The starting design is a 124-residue nanobody (VHH) that rests all three of its CDR loops against the target, a DUF2622 domain-containing protein from Pseudomonadota. All structures and binding outcomes described here come from computation, and none has been measured. Residues are numbered sequentially along each chain, not by an antibody scheme.

Target sequence: MANFTVRVELHNASSNDYENLHERMEAADFSRTITTTSGEVYHLPNAEYSYSGNKTIEYVRDLARDTAKRVKPNPAILVTKSDGTRRWSGLDED

Starting nanobody sequence: QVQLVESGGGLVQTGDSLRLSCAASGRGASDLAMGWFRQAPGKERELVAAISAKGRTTYYADFAKGRFTISRDNAKNMLYLRMSSLKPEDTAVYYCAAREPGYLLSRPENYIYWGQGTQVTVSS

This is the structural model for those sequences.
């Protein structure tokens, strides 16, 4: 089981396009939140998502790209596979 | 190639509960979003409920909210629909269906794999 952090940028997009993106990404099992081992839930920064699964980084990138393309053409996608735990500051608790 | 086989349909009385099952097989079955559809005689097939590939997100049609529960068990490649408080209006053939992830769960388009259907009949 691996964790991936995914950043998506849509080009020439409205706030409504980003709301559509968030809904579609959730439907593809990307989350706008992260959960600690103790069960605390935090919101990721805007246009960032978490994905957990036994998948290659290429699979996660392609899923994110194909999902975002349904909203706007030529989305920018960056996927980072965690090498361990992630650390953060300043995130809103859910 | 993914194959879907429904089971658990039958004749029940108004107010009863019934659980439908769908066995999914084939490479990649657990990576698909899934849903239940129904079709009554003389009516169009309609989406009942849908669930994301990992099961994190669900959708229910208005007539199903509060009465039906969709779930899945990816270790067993099973999809379920628990139906409670059944009414004669729920009489239909129920279909298991699957599609690629990333479509809005509330939309009925782009389902590419379908089961043969299982009959549910609810008597007065």
């Amino acid at each position: 089981m691996a964790n991936f952090t995914v950043r998506v940028e849509l080009h020439n997009a409205s706030s409504n396009d980003y709301e559509n993106l968030h809904e579609r990404m959730e439907a593809a099992d990307f989350s706008r939140t992260i959960t600690t081992t103790s069960g605390e839930v935090y919101h990721l920064p805007n246009a960032e998502y978490s994905y957990s699964g036994n998948k290659t980084i290429e699979y996660v990138r392609d899923l994110a790209r194909d999902t975002a393309k349904r909203v706007k053409p030529n989305p920018a996608i960056l996927v980072t596979k965690s090498d361990g735990t992630r650390r953060w500051s300043g995130l809103d608790e859910d | 190639q993914v194959q879907l086989v429904e089971s658990g349909g039958g004749l029940v009385q108004t107010g009863d509960s019934l659980r439908l099952s769908c066995a999914a097989s084939g490479r990649g079955a657990s990576d698909l979003a899934m849903g239940w559809f129904r079709q009554a005689p003389g009516k169009e097939r309609e989406l009942v409920a849908a669930i994301s590939a990992k099961g994190r997100t669900t959708y229910y049609a208005d007539f199903a909210k509060g009465r039906f529960t969709i779930s899945r068990d990816n270790a067993k490649n099973m999809l379920y629909l628990r139906m409670s408080s059944l009414k004669p209006e729920d009489t239909a053939v129920y279909y298991c269906a699957a599609r690629e992830p990333g479509y809005l769960l509330s939309r009925p388009e782009n389902y590419i794999y379908w089961g043969q259907g299982t009959q549910v009949t609810v008597s007065s």

In CDR1, Asp31 forms a salt bridge with target Lys55. CDR2 gathers around Asp29 in a target loop, hydrogen bonding to it through Ser52 and the backbones of Ala53 and Lys54, while binder Arg56 and Thr57 engage target Glu26. CDR3, from Pro101 to Leu105, lies against the helical target residues Glu23, Arg24, Ala27, Ala28, Leu63 and Arg70. Each mutation is made in the nanobody and compared with the parent, meaning the best design up to that point.

Tyr103→Thr changes the CDR3 residue that packs against target Arg70. Predicted binding is much weaker, and the mutant has no reliable docked position. An aromatic ring offers arginine a broad, flat surface, which the short, branched threonine probably cannot replace.

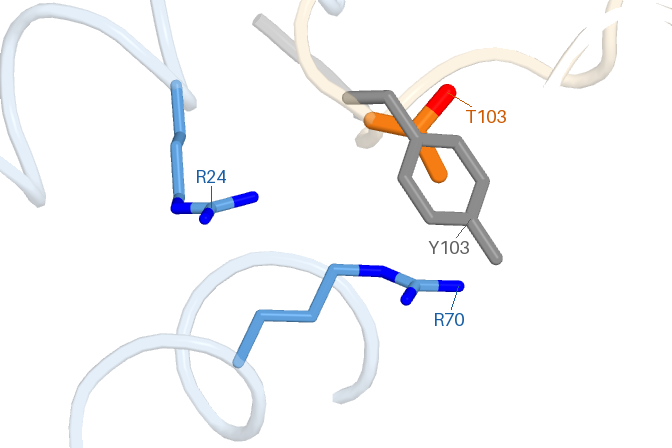
Tyr103→Thr near target Arg24 and Arg70, with the old side chain in gray, the new one in orange and target residues in blue. These views use one predicted model apiece and draw its polar contacts as dashes; the text goes by what most predictions agree on, which may be fewer bonds.

In CDR2, Lys54→Ile replaces a residue that lies against target Asp29, bonds to it through the backbone, and also hydrogen bonds to the backbone of target Ser52. Predicted binding is essentially unchanged, so the parent stays. Isoleucine keeps the Asp29 contacts and trades the Ser52 bond for packing on target Tyr51, suggesting that the positive charge is dispensable.

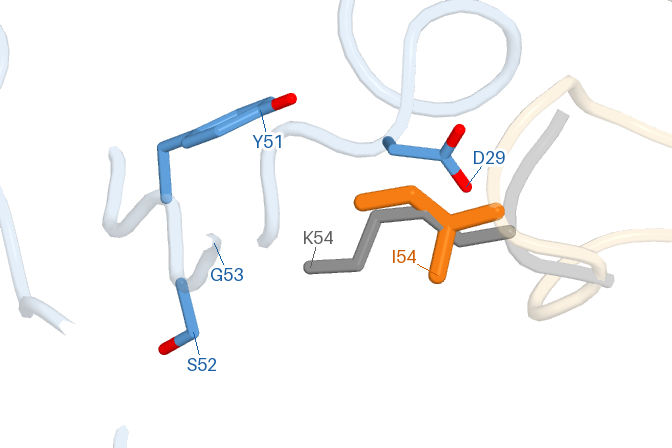
Lys54→Ile beside target Asp29, Tyr51, Ser52 and Gly53.

Leu104→Asp puts an acid where the CDR3 leucine rests on target Glu23 and Arg24. The result is far weaker predicted binding, with no dependable model of the complex. Although both target residues are charged, leucine probably uses their nonpolar stems, which aspartate would cover poorly while bringing a like charge near Glu23.

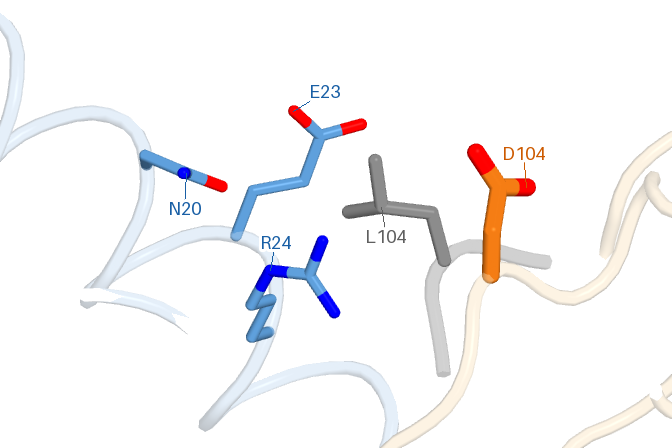
Leu104→Asp overlaid on the parent's pose, with target Asn20, Glu23 and Arg24.

Asp31→Glu lengthens the CDR1 acid that pairs with target Lys55. The mutant is predicted to bind more weakly. The salt bridge survives and glutamate adds packing on target Tyr59, but the backbone of binder Gly102 loses its hydrogen bond to target Arg70. The extra length may shift how the nanobody sits.

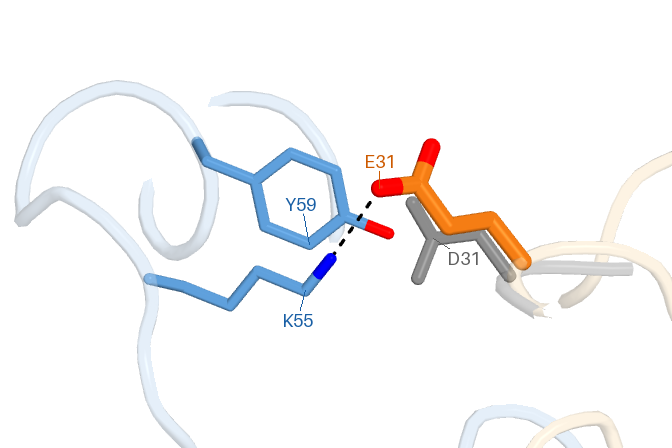
Asp31→Glu with target Lys55 and Tyr59.

Tyr103→Val exchanges the ring lying on target Arg70 for a small hydrophobic group. Predicted binding becomes much weaker, and no convincing pose emerges. Valine fares like the similarly shaped threonine, so the likely problem is lost reach and flat surface, whatever the polarity.

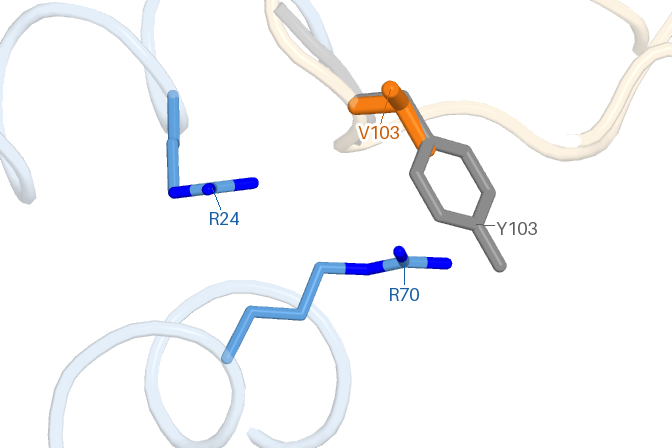
Tyr103→Val near target Arg24 and Arg70.

Leu105→Phe enlarges the CDR3 side chain that touches target Ala27. Here predicted binding is weaker. Phenylalanine still contacts Ala27, and binder Thr57 gains packing on target Glu26, so the contacts do not explain the decline.

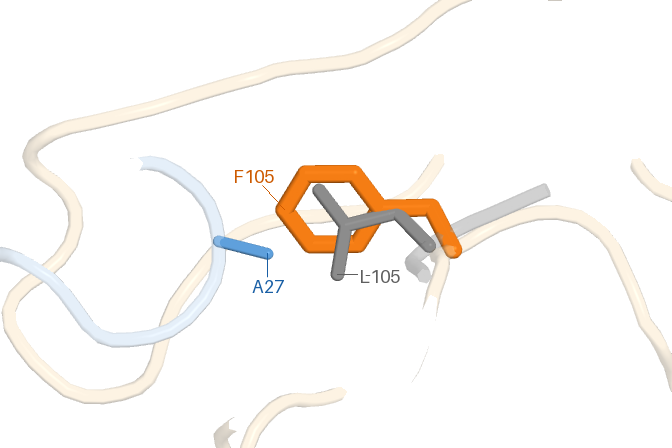
Leu105→Phe against target Ala27.

At the same contact with target Ala27, Leu105→Met introduces an unbranched, flexible chain. Predicted binding is far weaker, and the nanobody cannot be placed with confidence. Since both replacements are hydrophobic, the position probably favors leucine's compact, branched shape.

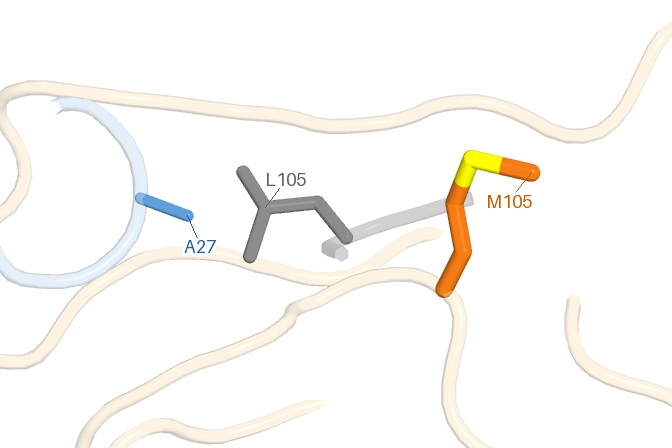
Leu105→Met against target Ala27.

Ser52→Gln alters the binder serine that hydrogen bonds to target Asp29. Much weaker binding is predicted, without a settled pose. Glutamine can also donate hydrogen bonds, but it is probably too long for a place where CDR2 approaches the target so closely.

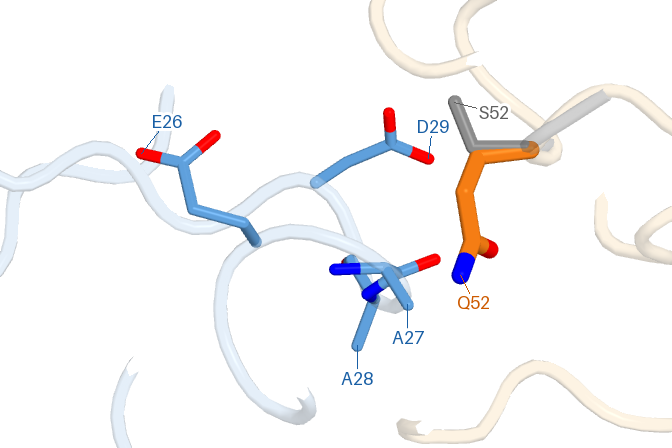
Binder Ser52→Gln overlaid on the parent's pose, with target Glu26, Ala27, Ala28 and Asp29.

Gly102→Tyr adds a side chain at a CDR3 position whose backbone hydrogen bonds to target Arg70. Predicted binding is stronger, and this mutant becomes the parent. The tyrosine packs against target Leu63, Asp66, Thr67 and Arg70. The backbone bonds from binder positions 101 and 102 to Arg70 disappear, as does the contact between binder Leu105 and target Ala27. Covering helical surface that glycine could not reach apparently outweighs those losses.

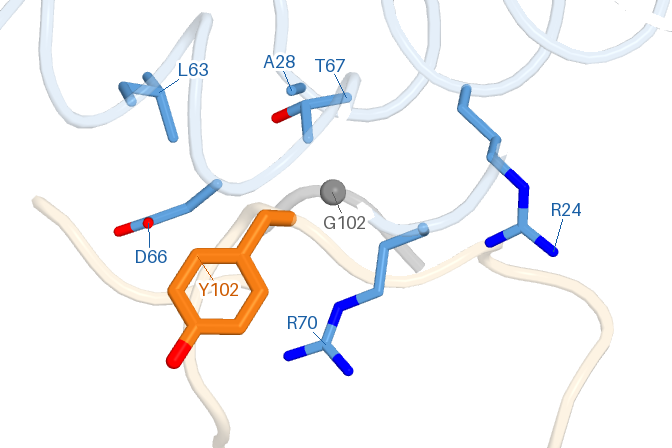
Gly102→Tyr among target Arg24, Ala28, Leu63, Asp66, Thr67 and Arg70.

Tyr103→Gln replaces a residue that, in the new parent, both packs against and hydrogen bonds to target Arg70. The prediction is for much weaker binding, with no well-defined complex. Glutamine has more reach than threonine or valine and can accept a hydrogen bond, yet this does not seem to make up for the ring.

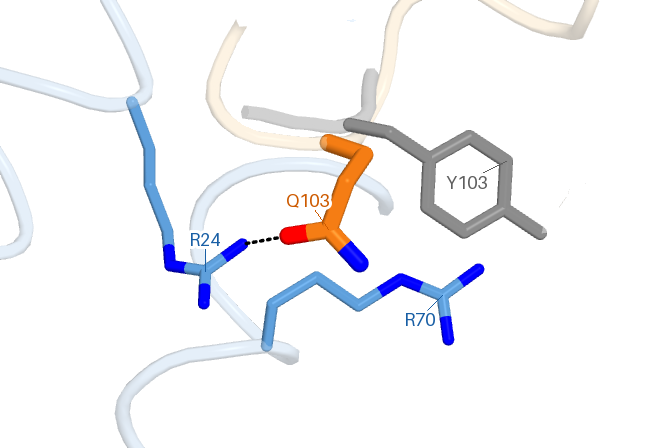
Tyr103→Gln near target Arg24 and Arg70.

Leu104→Pro places a rigid residue at the contact with target Glu23 and Arg24. Predicted binding comes out weaker. Proline retains both contacts, while binder Tyr102 gains hydrogen bonds to target Arg24 and Arg70 but leaves target Leu63. Proline may reshape the loop, with the new polar contacts failing to repay the lost hydrophobic packing.

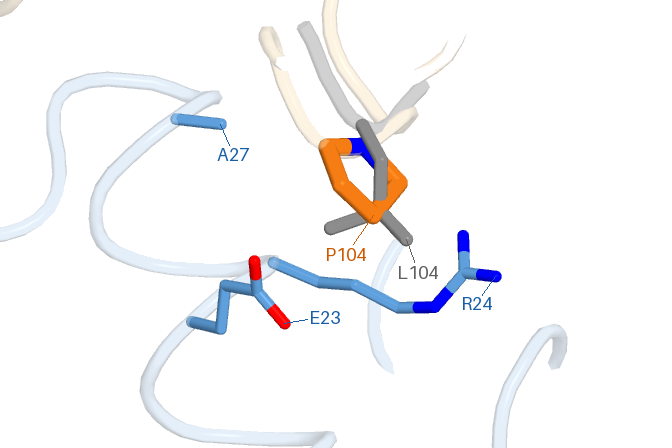
Leu104→Pro with target Glu23, Arg24 and Ala27.

Asn110→Asp adds a negative charge at a CDR3 position that has no persistent contact with the target. This mutant shows weaker predicted binding. The aspartate also stays clear of the target, but elsewhere binder Arg56 gains a backbone hydrogen bond to target Asp29, binder Thr57 packs on target Ala27, and binder Arg107 comes close to target Arg24. Repulsion between those last two arginines may explain the result, as an indirect effect of the mutation.

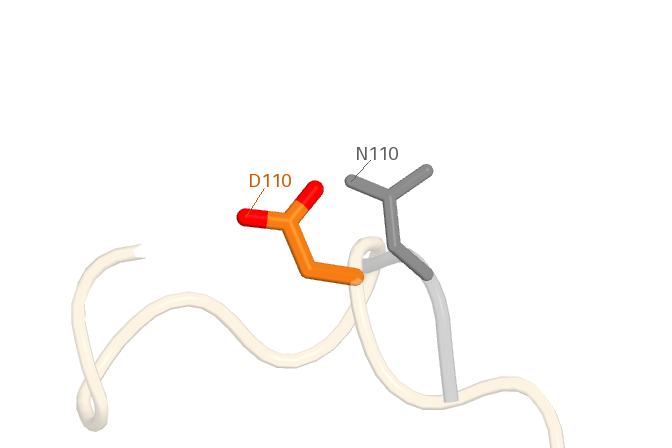
Asn110→Asp, with no target residue near enough to be shown.

Tyr103→Lys substitutes a long, positive side chain for the tyrosine engaging target Arg70. Predicted binding is again far weaker, and the docking is unreliable. Lysine lacks a ring, like the earlier replacements here, and may also repel the arginine.

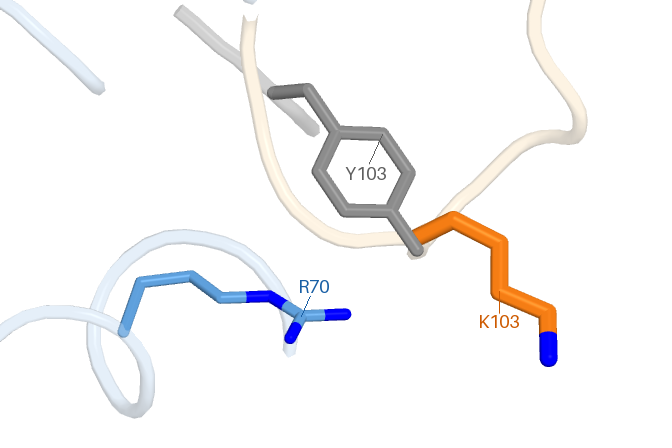
Tyr103→Lys overlaid on the parent's pose, with target Arg70.

Lys54→Leu changes a lysine that now packs on target Asp29 and Tyr51, while still making its hydrogen bonds to Asp29 and the backbone of target Ser52. Stronger binding is predicted, and the mutation is carried forward alongside Tyr102. Leucine keeps everything except the Ser52 bond. Elsewhere, binder Leu105 regains target Ala27 and binder Arg56 loses its salt bridge to target Glu26. Leucine may fit against Tyr51 better than lysine or isoleucine does, although isoleucine was tested in a different parent, so shape need not be the whole explanation.

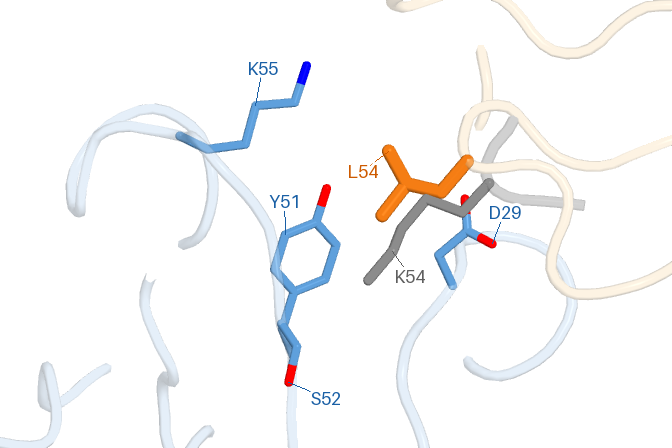
Lys54→Leu beside target Asp29, Tyr51, Ser52 and Lys55.

Arg56→Asn shortens a CDR2 residue that, in this parent, only grazes target Asp29 and Ser52. Predicted binding grows stronger, making this mutant the parent. Asparagine packs against Asp29 and hydrogen bonds to it through both side chain and backbone, and binder Thr57 gains packing on target Ala27. A short amide seems to serve this spot better than a long arginine that has lost its salt bridge.

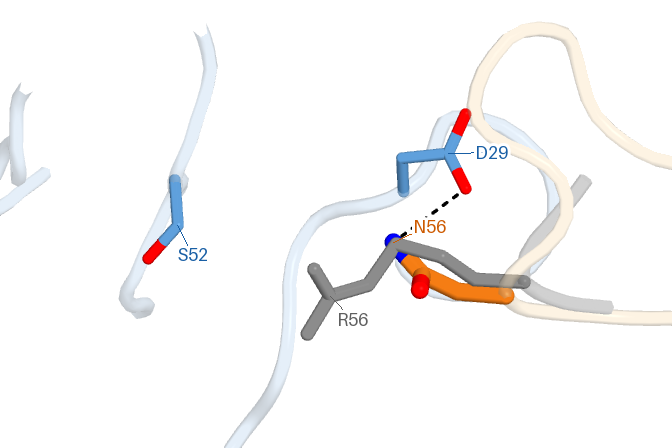
Arg56→Asn with target Asp29 and Ser52.

Tyr103→Phe removes the hydroxyl from the ring that packs on target Arg70. Predicted binding stays about level, and the parent keeps its tyrosine. Phenylalanine makes the same contact. Together with the threonine, valine, glutamine and lysine mutants, this points to the aromatic ring as the feature that matters.

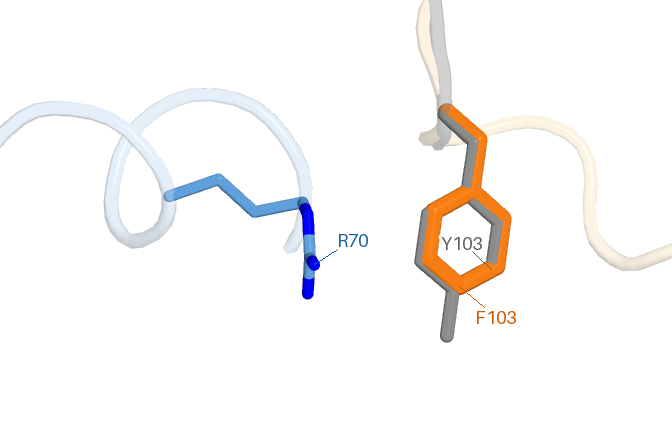
Tyr103→Phe against target Arg70.

Binder Ser52→Leu swaps the hydroxyl bonded to target Asp29 for a larger, nonpolar group. The mutant has much weaker predicted binding and no trustworthy pose. Leucine cannot supply the side-chain hydrogen bond and, like glutamine, probably crowds the site.

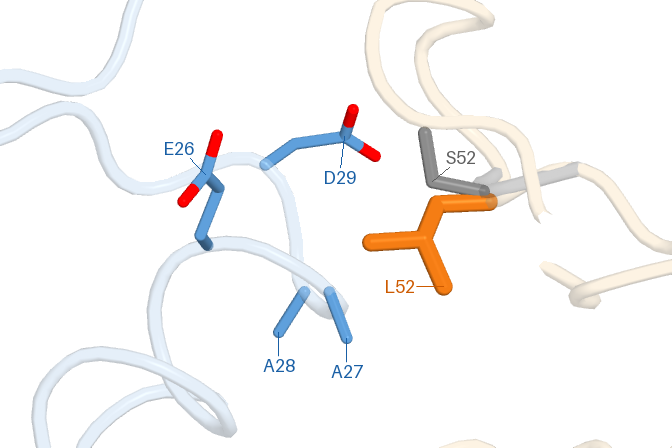
Binder Ser52→Leu overlaid on the parent's pose, with target Glu26, Ala27, Ala28 and Asp29.

Ala53→Lys lengthens a CDR2 residue whose backbone hydrogen bonds to target Asp29. Predicted binding is much weaker, leaving the position of the nanobody uncertain. A positive charge might seem to suit a nearby aspartate, but the long side chain probably prevents the close approach that the backbone bond requires.

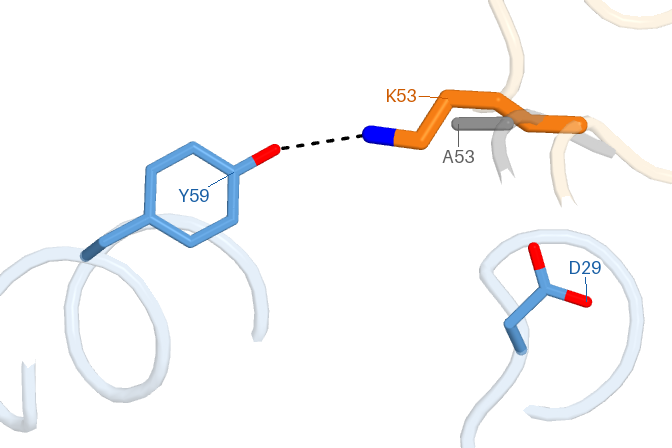
Ala53→Lys near target Asp29 and Tyr59.

The best design overall is Lys54→Leu/Arg56→Asn/Gly102→Tyr. Its predicted binding is much stronger than that of the starting nanobody, and its interface is modelled with confidence.

Final nanobody sequence: QVQLVESGGGLVQTGDSLRLSCAASGRGASDLAMGWFRQAPGKERELVAAISALGNTTYYADFAKGRFTISRDNAKNMLYLRMSSLKPEDTAVYYCAAREPYYLLSRPENYIYWGQGTQVTVSS

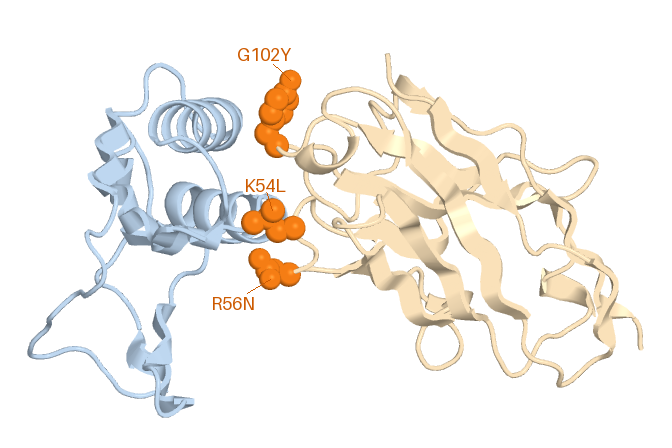
The whole final complex, with the target in pale blue, the nanobody in pale orange and the side chains that differ from the start as orange spheres.

On this target, the predictions favor a CDR2 loop fitted closely around target Asp29. Binder Ser52 and Ala53 are best kept small, with their side-chain and backbone hydrogen bonds intact. Leucine at binder position 54 covers target Tyr51, asparagine at 56 adds hydrogen bonds to Asp29, and Thr57 lies on target Glu26 and Ala27. In CDR1, aspartate is preferred to the longer glutamate at position 31 for pairing with target Lys55.

Against the target helices, the predictions favor aromatic and nonpolar side chains in CDR3, even beside charged residues. Binder Pro101 meets target Leu63, and tyrosine at binder position 102 covers target Leu63, Asp66 and Thr67. Binder position 103 needs a ring against target Arg70, with tyrosine and phenylalanine serving about equally. Leucine is the best residue tried both at 104, on target Glu23 and Arg24, and at 105, on target Ala27. The changes to avoid in the binder are bulk at 52 or 53, loss of the ring at 103, aspartate or proline at 104, phenylalanine or methionine at 105, and aspartate at 110, even though that position lies outside the direct interface.